Researcher: The target is a DUF3126 domain-containing protein from Hyphomicrobiales: MPPAQLRGRRFSGKATPSQPAQEDPLDKTELRKLQGFLQEAFGNEGIKVTQGKRNPEDADVHFGQRQIGTISVDDEDGDRSFAFEMAIPVERPVLQDYLRRLFETDKLKIVARAKKTDSVELNHGDDFLGIISADDPKGKSFTLQMAILDFDLEAF

The starting design is a 90-residue minibinder: NKKEKLYELQLRVKKLVKKWLKEEVKKLNKKRKGKKITRKELLKIFKKVFPKAYQEVMKNEDPDDEINMKVRKLSKKIAIEVVDELDKSQ

Predicted structure:
């Protein structure tokens, strides 16, 4: 059996002209740096980042035993970057309390946008983290999206 | 047109980041009696400055979430060049 790093030898055809610049899998160094970045961003050392089980090109993000989200590679703009996404299965009024309980911190803050009722911004203290948007007009659940650029990882 | 406006906004963000980052660097240099600021320290300052600059430039634009995420990402990629310039100029 070839090792998992053979990139899912489920390729059935000839080498396609698929572009190598579209997405290289996350490597172990990137996984470790992304873990450090998220731990600092949320102020929580319990966040773990591991290679994705379903899609080895992505990463799974856990807090304790709970998978809380995923990280994907995004280099569409010619530079390597990463996108963290996390589902938030609660309504707008309880977003802040839910996230503070989930990450065990009182420093996460929901910042309202003046003219938007279907999205808010998320800060840790004064530091911007990302955008939380309603999944649908009913506002029964939300999704956090954080963009992480390659230079954001330099300190880790 | 809309595409030119979005790119102009990105350039305005970079310009404002350059202004405010230089101001913060000058303050830190005075406290440190000429000891140079590391790239790691510049990135920490950038992390504080960029969101404020982005918000200031975008305060009257009110973009939808998809555009906001994309323009913020692109603005940040352009604005980080200021850190590279300051790091090299030391």
């Amino acid at each position: 059996m070839p090792p998992a790093q053979l990139r899912g030898r489920r390729f059935s055809g000839k080498a396609t002209p698929s572009q190598p610049a579209q997405e290289d899998p996350l490597d172990k160094t990137e996984l470790r740096k992304l873990q450090g970045f998220l731990q600092e961003a949320f102020g929580n050392e319990g966040i773990k980042v591991t290679q994705g089980k379903r899609n080895p090109e992505d990463a799974d993000v856990h807090f304790g035993q709970r998978q809380i989200g995923t990280i994907s590679v995004d280099d569409e703009d010619g530079d390597r970057s990463f996108a963290f996404e996390m589902a938030i299965p609660v309504e707008r009024p309880v977003l802040q309390d839910y996230l503070r309980r989930l990450f065990e911190t009182d420093k996460l803050k929901i910042v309202a946008r003046a003219k938007k009722t279907d999205s808010v911004e998320l800060n840790h203290g004064d530091d911007f983290l990302g955008i939380i948007s309603a999944d649908d007009p009913k506002g029964k659940s939300f999704t956090l999206q954080m963009a992480i650029l390659d230079f954001d990882l330099e300190a880790f | 047109n809309k595409k030119e406006k979005l790119y102009e906004l990105q350039l305005r963000v970079k310009k404002l980041v350059k202004k405010w980052l230089k101001e913060e660097v000058k303050k830190l240099n005075k406290k440190r009696k000429g000891k140079k600021i590391t790239r790691k320290e510049l990135l920490k300052i950038f992390k504080k400055v960029f969101p404020k600059a982005y918000q200031e430039v975008m305060k009257n634009e009110d973009p939808d979430d998809e555009i906001n995420m994309k323009v913020r990402k692109l603005s940040k990629k352009i604005a980080i060049e200021v850190v590279d310039e300051l790091d090299k100029s030391q």

Where does it sit?

Modeller: Its helices 2 and 3 lie across the target's hydrophobic Phe128, Ile131, Leu149 and Phe151. Around these, basic binder residues pair with target acids such as Glu121, Asp127, Asp152 and Glu154, while the loop between the helices approaches target Arg113 and Lys115. Every structure and effect on binding here is a computed prediction, not a measurement.

Researcher: Is L43I with K47R something I'd regret ordering?

Modeller: No, it is predicted to improve binding. Both mutations are on helix 2. Leu43 rests against target Glu154, and isoleucine reaches target Phe151 as well. Lys47 has no lasting partner, whereas arginine forms a salt bridge with target Glu40. Either the packing or the charge pair could be responsible. This variant becomes the reference, the best design so far, on which subsequent mutations are made and judged.

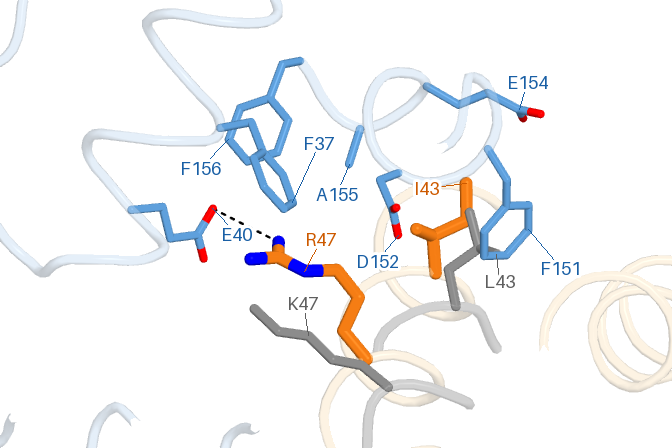
L43I and K47R near target Glu40, Phe151 and Glu154, with old side chains gray, new ones orange and target residues blue. Only one of the repeated predictions is pictured each time, with dashes for its possible hydrogen bonds; a bond that most other predictions lack is treated as absent in the text.

Researcher: What happens to affinity when K44I and K77Y are introduced?

Modeller: Predicted affinity falls. On helix 2, Lys44 loses its salt bridge to target Glu40. On helix 3, Tyr77 still touches target Leu149 but only leans on target Asp79, which lysine paired with by charge. Leaving these acids without their lysines probably costs something, though the two effects can't be separated. The reference stays.

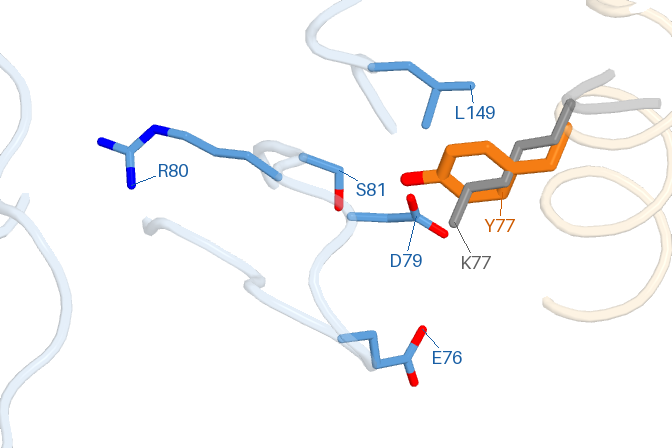
K77Y beside target Asp79 and Leu149.

Researcher: Do I43A, K44R, K77N and V83W together leave binding unchanged?

Modeller: No, computed binding drops sharply. In the reference, binder Ile43 and Val83 meet target Phe151, while the two lysines pair with target Glu40 and Asp79. The variant can't be placed reliably, so its contacts are unknown. Shrinking one neighbour of that ring while enlarging another may spoil the fit. None is kept.

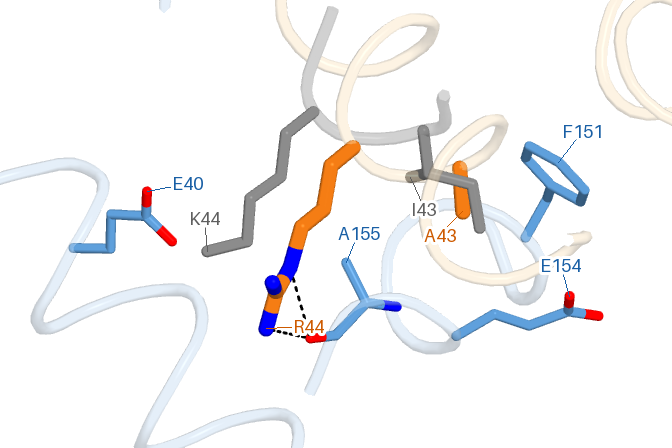
I43A and K44R with target Glu40, Phe151 and Glu154.

Researcher: Before I put N68D on the order sheet, does it hurt binding?

Modeller: No, it is expected to help. Asn68, on helix 3, lies against target Ile131. The similarly sized aspartate keeps that contact and adds a salt bridge to target Arg113, which seems to outweigh sitting near the target's negative Glu121. Binder Pro63 also gains a backbone hydrogen bond to target Lys116. N68D joins the reference.

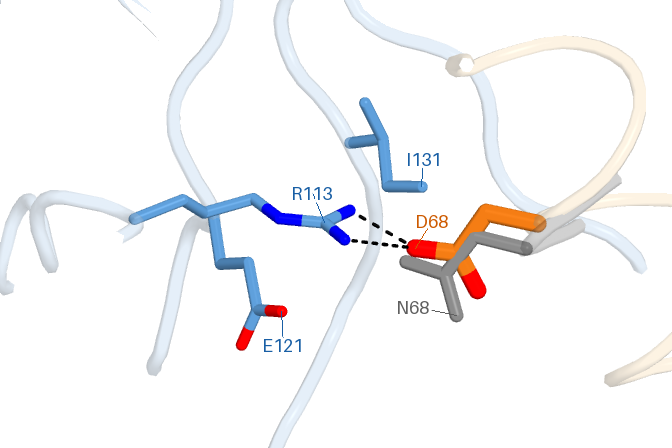
N68D among target Arg113, Glu121 and Ile131.

Researcher: How does K76L look for binding?

Modeller: Very poor; modelled binding deteriorates greatly. Lys76, on helix 3, touches target Leu149 and pairs with target Asp152. Leucine keeps only the nonpolar contact. In this setting the salt bridge may be worth more than the contacts that binder Lys44 and Arg47 pick up. The reference stands.

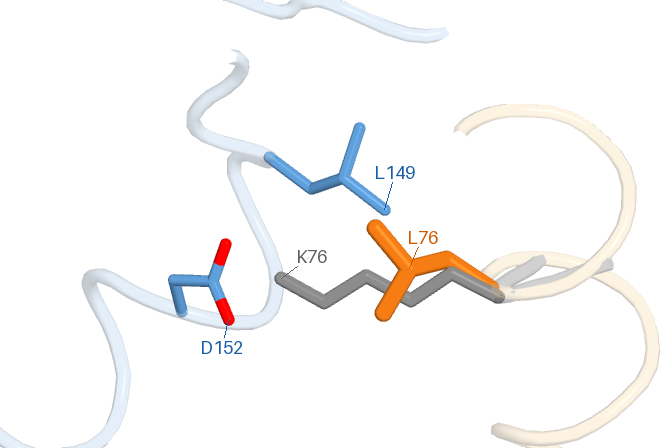
K76L beside target Leu149 and Asp152.

Researcher: Would I regret ordering F46W, D65K, R72D and V83L together?

Modeller: Probably; predicted binding gets far worse. In the reference, binder Phe46 and Val83 touch target Phe151, Asp65 hydrogen-bonds to target Ser119 and Ser133, and Arg72 pairs with target Glu121. No trustworthy arrangement emerges for the variant. An acid at 72 could repel that glutamate, but no single mutation can be blamed. All are dropped.

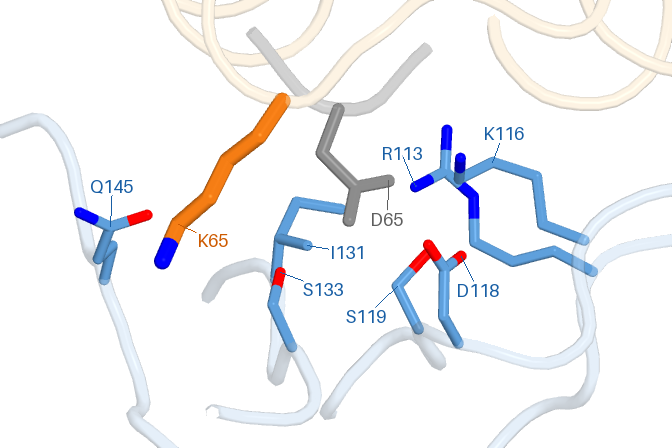
D65K with target Arg113, Ser119 and Ser133.

Researcher: What happens to affinity with P51E, D65S, K76G and I80L?

Modeller: Computed affinity falls steeply. The binder shifts, with Glu51 still on target Phe128 and Leu80 still on target Phe151. Ser65 lacks the aspartate's hydrogen bonds to the target serines, and Gly76 gives up target Leu149 and Asp152. Glycine may also loosen helix 3. The causes are entangled, and the reference stays.

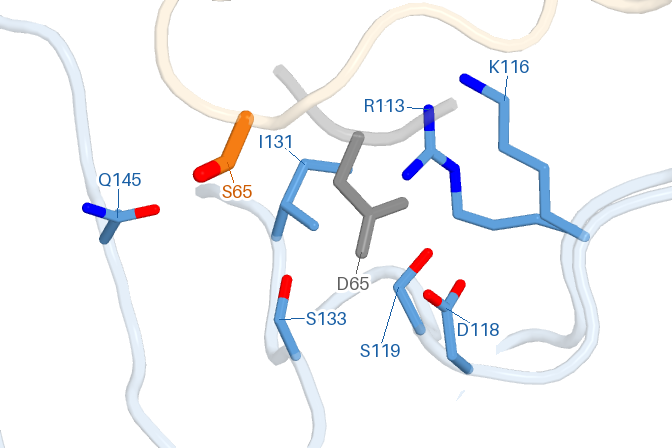
D65S near target Ser119, Ser133 and Gln145.

Researcher: Does Y54F leave binding unchanged?

Modeller: Yes, essentially, in the prediction. Neither ring at this helix 2 position makes a persistent target contact, so the hydroxyl presumably has little to contribute here. Tyr54 stays.

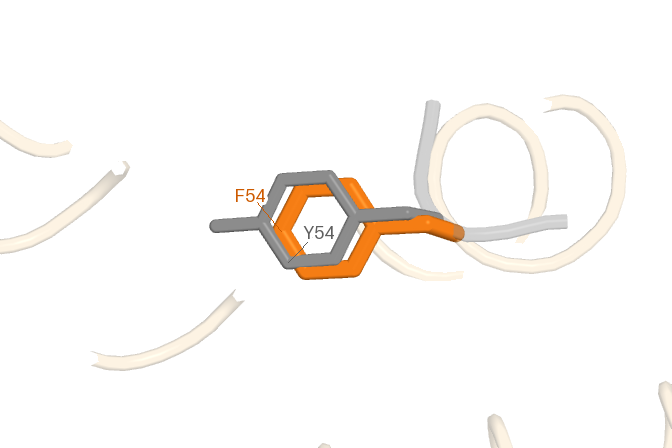
Y54F, with no target residue close enough to draw.

Researcher: Before I order K33G, T38S, P51G and I80K together, do they hurt binding?

Modeller: No, they are predicted to help. Loop positions 33 and 38 have no stable target contact before or after. Gly51 loses proline's contact with target Phe128, while Lys80 lies against target Phe151 as isoleucine did, plausibly through its hydrocarbon stem. Elsewhere, binder Lys44 pairs with target Glu40 and binder Met69 reaches target Ala147. Removing a proline might relax helix 2, but the contacts don't single out a cause. All four enter the reference.

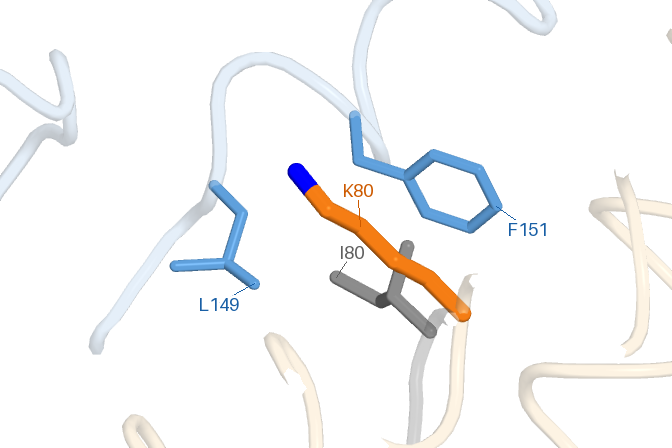
I80K beside target Leu149 and Phe151.

Researcher: How does Y54F look on this reference?

Modeller: Unremarkable, with modelled binding about the same. Again neither side chain engages the target steadily, and the tyrosine is retained.

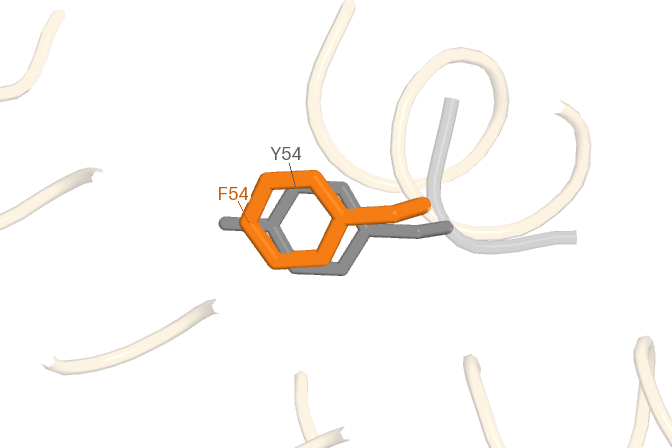
Y54F, without any target residue in drawing range.

Researcher: Is D64L something I'd regret?

Modeller: Not really; expected binding hardly changes. Asp64, in the binder's loop, only grazes target Lys116, and leucine finds no regular partner. The binder repositions: its Asp65 lets go of target Arg113 and Ser119, while its Tyr54 and Gln55 hydrogen-bond to target Arg113 and Glu121, respectively. Those exchanges may cancel. D64L isn't kept.

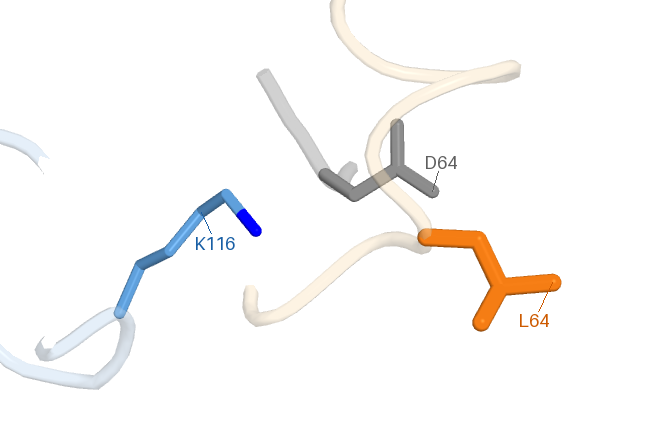
D64L near target Lys116.

Researcher: What happens to affinity when D68I is introduced?

Modeller: Predicted affinity falls. Isoleucine preserves the contact with target Ile131 but cannot form the salt bridge to target Arg113. Binder Asp62 takes up that arginine, apparently without making up the loss, and binder Asp65 loses its hydrogen bond to target Ser133. Together with N68D, this suggests that negative charge at 68 matters more than hydrophobicity. Asp68 stays.

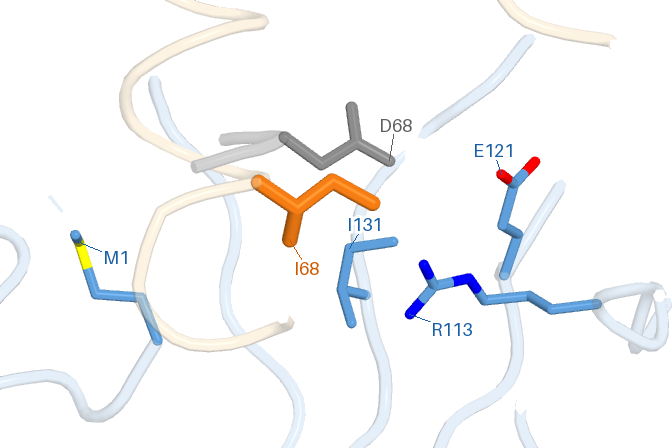
D68I among target Arg113, Glu121 and Ile131.

Researcher: Do K44A, D65E, D68L and K80I leave binding unchanged?

Modeller: No, computed binding goes down a long way. Ala44 loses target Glu40, Ala155 and Phe156. Positions 65 and 68 both lose salt bridges to target Arg113, and the longer Glu65 misses the target serines while remaining near the like-charged target Asp118. Ile80 still touches target Phe151. The polar losses probably add up, and the variant is set aside.

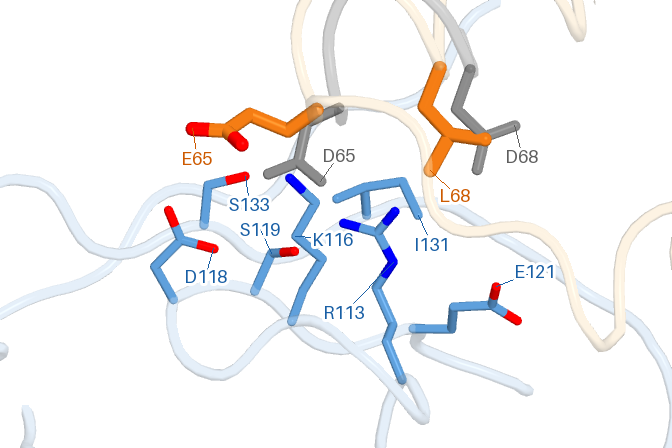
D65E and D68L near target Arg113, Asp118 and Ile131.

Researcher: Before I order I43V, F46H, D62I and V83M, does that combination hurt binding?

Modeller: No, it is predicted to be essentially neutral. Binder Val43, His46 and Met83 all keep contact with target Phe151, suggesting some latitude around that ring. Ile62 stays against target Lys115 but loses the aspartate's salt bridge to target Lys116. The binder also shifts, engaging its Tyr54 as its Asp65 loses contacts. The reference is unchanged.

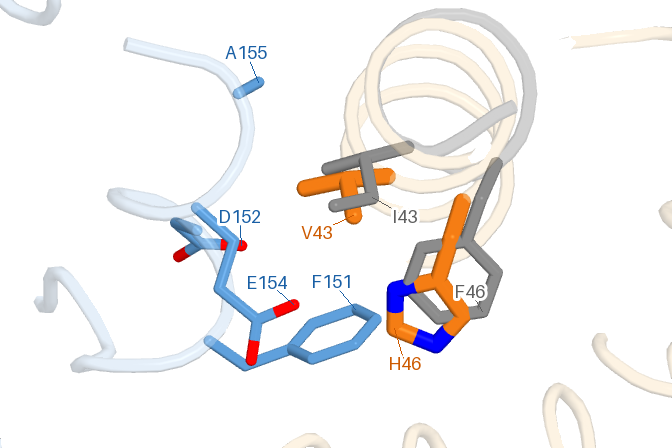
I43V and F46H near target Phe151, Asp152 and Ala155.

Researcher: How does D65N look for binding?

Modeller: Unremarkable; modelled binding holds about level. Asp65, early in helix 3, pairs with target Arg113 and hydrogen-bonds to target Ser119 and Ser133, whereas neutral asparagine merely brushes target Lys116. The binder resettles, bringing its Lys52 to target Asp127 and its Tyr54 to target Arg113, which may compensate. Asp65 stays, though it appears replaceable.

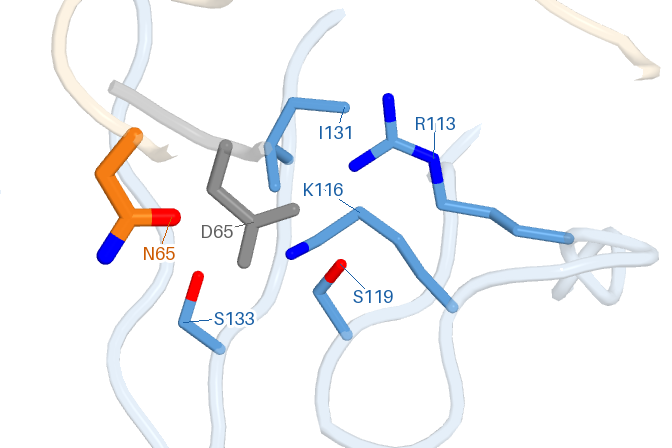
D65N near target Arg113, Lys116, Ser119 and Ser133.

Researcher: Would I regret ordering I43L?

Modeller: Probably; predicted binding gets worse. Ile43 touches target Phe151, Glu154 and Ala155, while leucine keeps only the phenylalanine, and binder Val83 loses that ring. Isoleucine's branch near the backbone seems to fit this target helix better, consistent with the similarly branched valine being tolerated in combination. Ile43 stays.

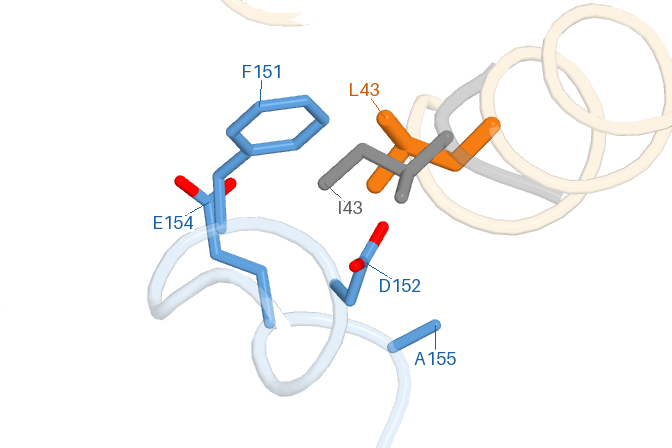
I43L beside target Phe151, Glu154 and Ala155.

Researcher: What happens to affinity when K76L goes into the present reference?

Modeller: Predicted affinity rises. Leucine again keeps target Leu149 and gives up the salt bridge to target Asp152, but now the binder moves. Its Arg47 lies against that aspartate and hydrogen-bonds to the backbone of target Ala147, while its Phe46 leaves target Phe151 and its Asp65 leaves target Arg113.

The same mutation fares far worse without K33G, T38S, P51G and I80K. That background may permit a position in which Arg47 satisfies the acid, leaving residue 76 free to be hydrophobic. K76L joins the reference.

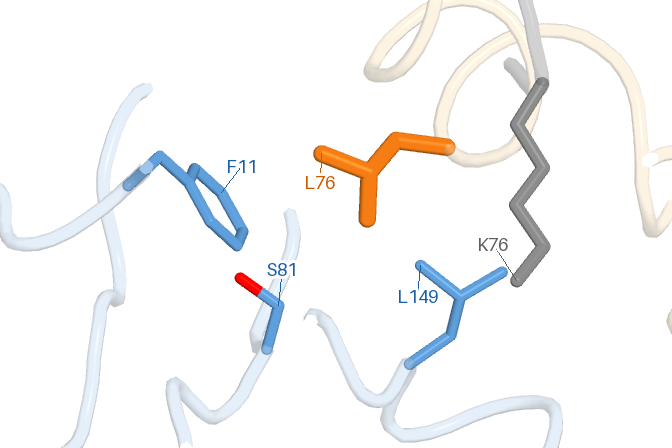
K76L near target Phe11, Ser81 and Leu149, with the old binder laid onto the new pose.

Researcher: Does Y54F leave binding unchanged in this setting?

Modeller: Yes, computed binding is about the same. Tyr54 now hydrogen-bonds to target Arg113 and rests on target Phe128 and Ile131. Phenylalanine loses the hydrogen bond but keeps the packing, so the hydroxyl seems dispensable even when engaged. The mutation isn't adopted.

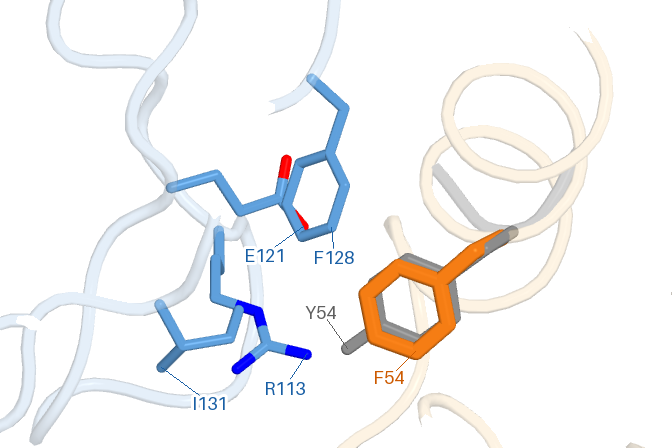
Y54F among target Arg113, Phe128 and Ile131.

Researcher: Which design is best overall?

Modeller: The one carrying K33G, T38S, L43I, K47R, P51G, N68D, K76L and I80K. It is predicted to bind far better than the start, with a confidently modelled interface: NKKEKLYELQLRVKKLVKKWLKEEVKKLNKKRGGKKISRKELIKIFRKVFGKAYQEVMKNEDPDDEIDMKVRKLSLKIAKEVVDELDKSQ

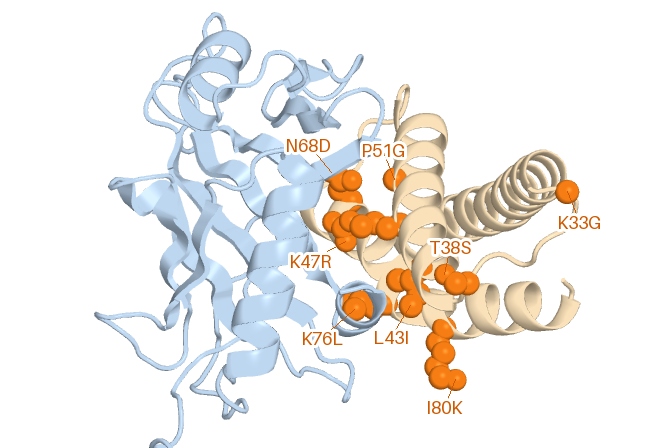
The final complex, with the target pale blue, the binder pale orange and side chains that differ from the start as orange spheres.

Researcher: So what does this target want from a binder?

Modeller: The predictions favor nonpolar packing bordered by matched charges. Target Phe151 is enclosed by binder Ile43, Ala79, Lys80 and Val83, with isoleucine preferred over leucine at 43. Target Phe128 and Ile131 are covered by binder Arg72 and an aromatic ring at 54, either tyrosine or phenylalanine. An acid at 68 suits target Arg113, while basic side chains at binder positions 39, 44, 47 and 48 meet target Glu154, Glu40, Asp152 and Asp127, respectively.

Leucine at 76, against target Leu149, is favored only in the later background, so it shouldn't be transplanted blindly. The predictions argue against a hydrophobic residue at 68, and against combinations that strip the charge from 44, reverse the charges at 65 and 72, or drastically resize the side chains around target Phe151.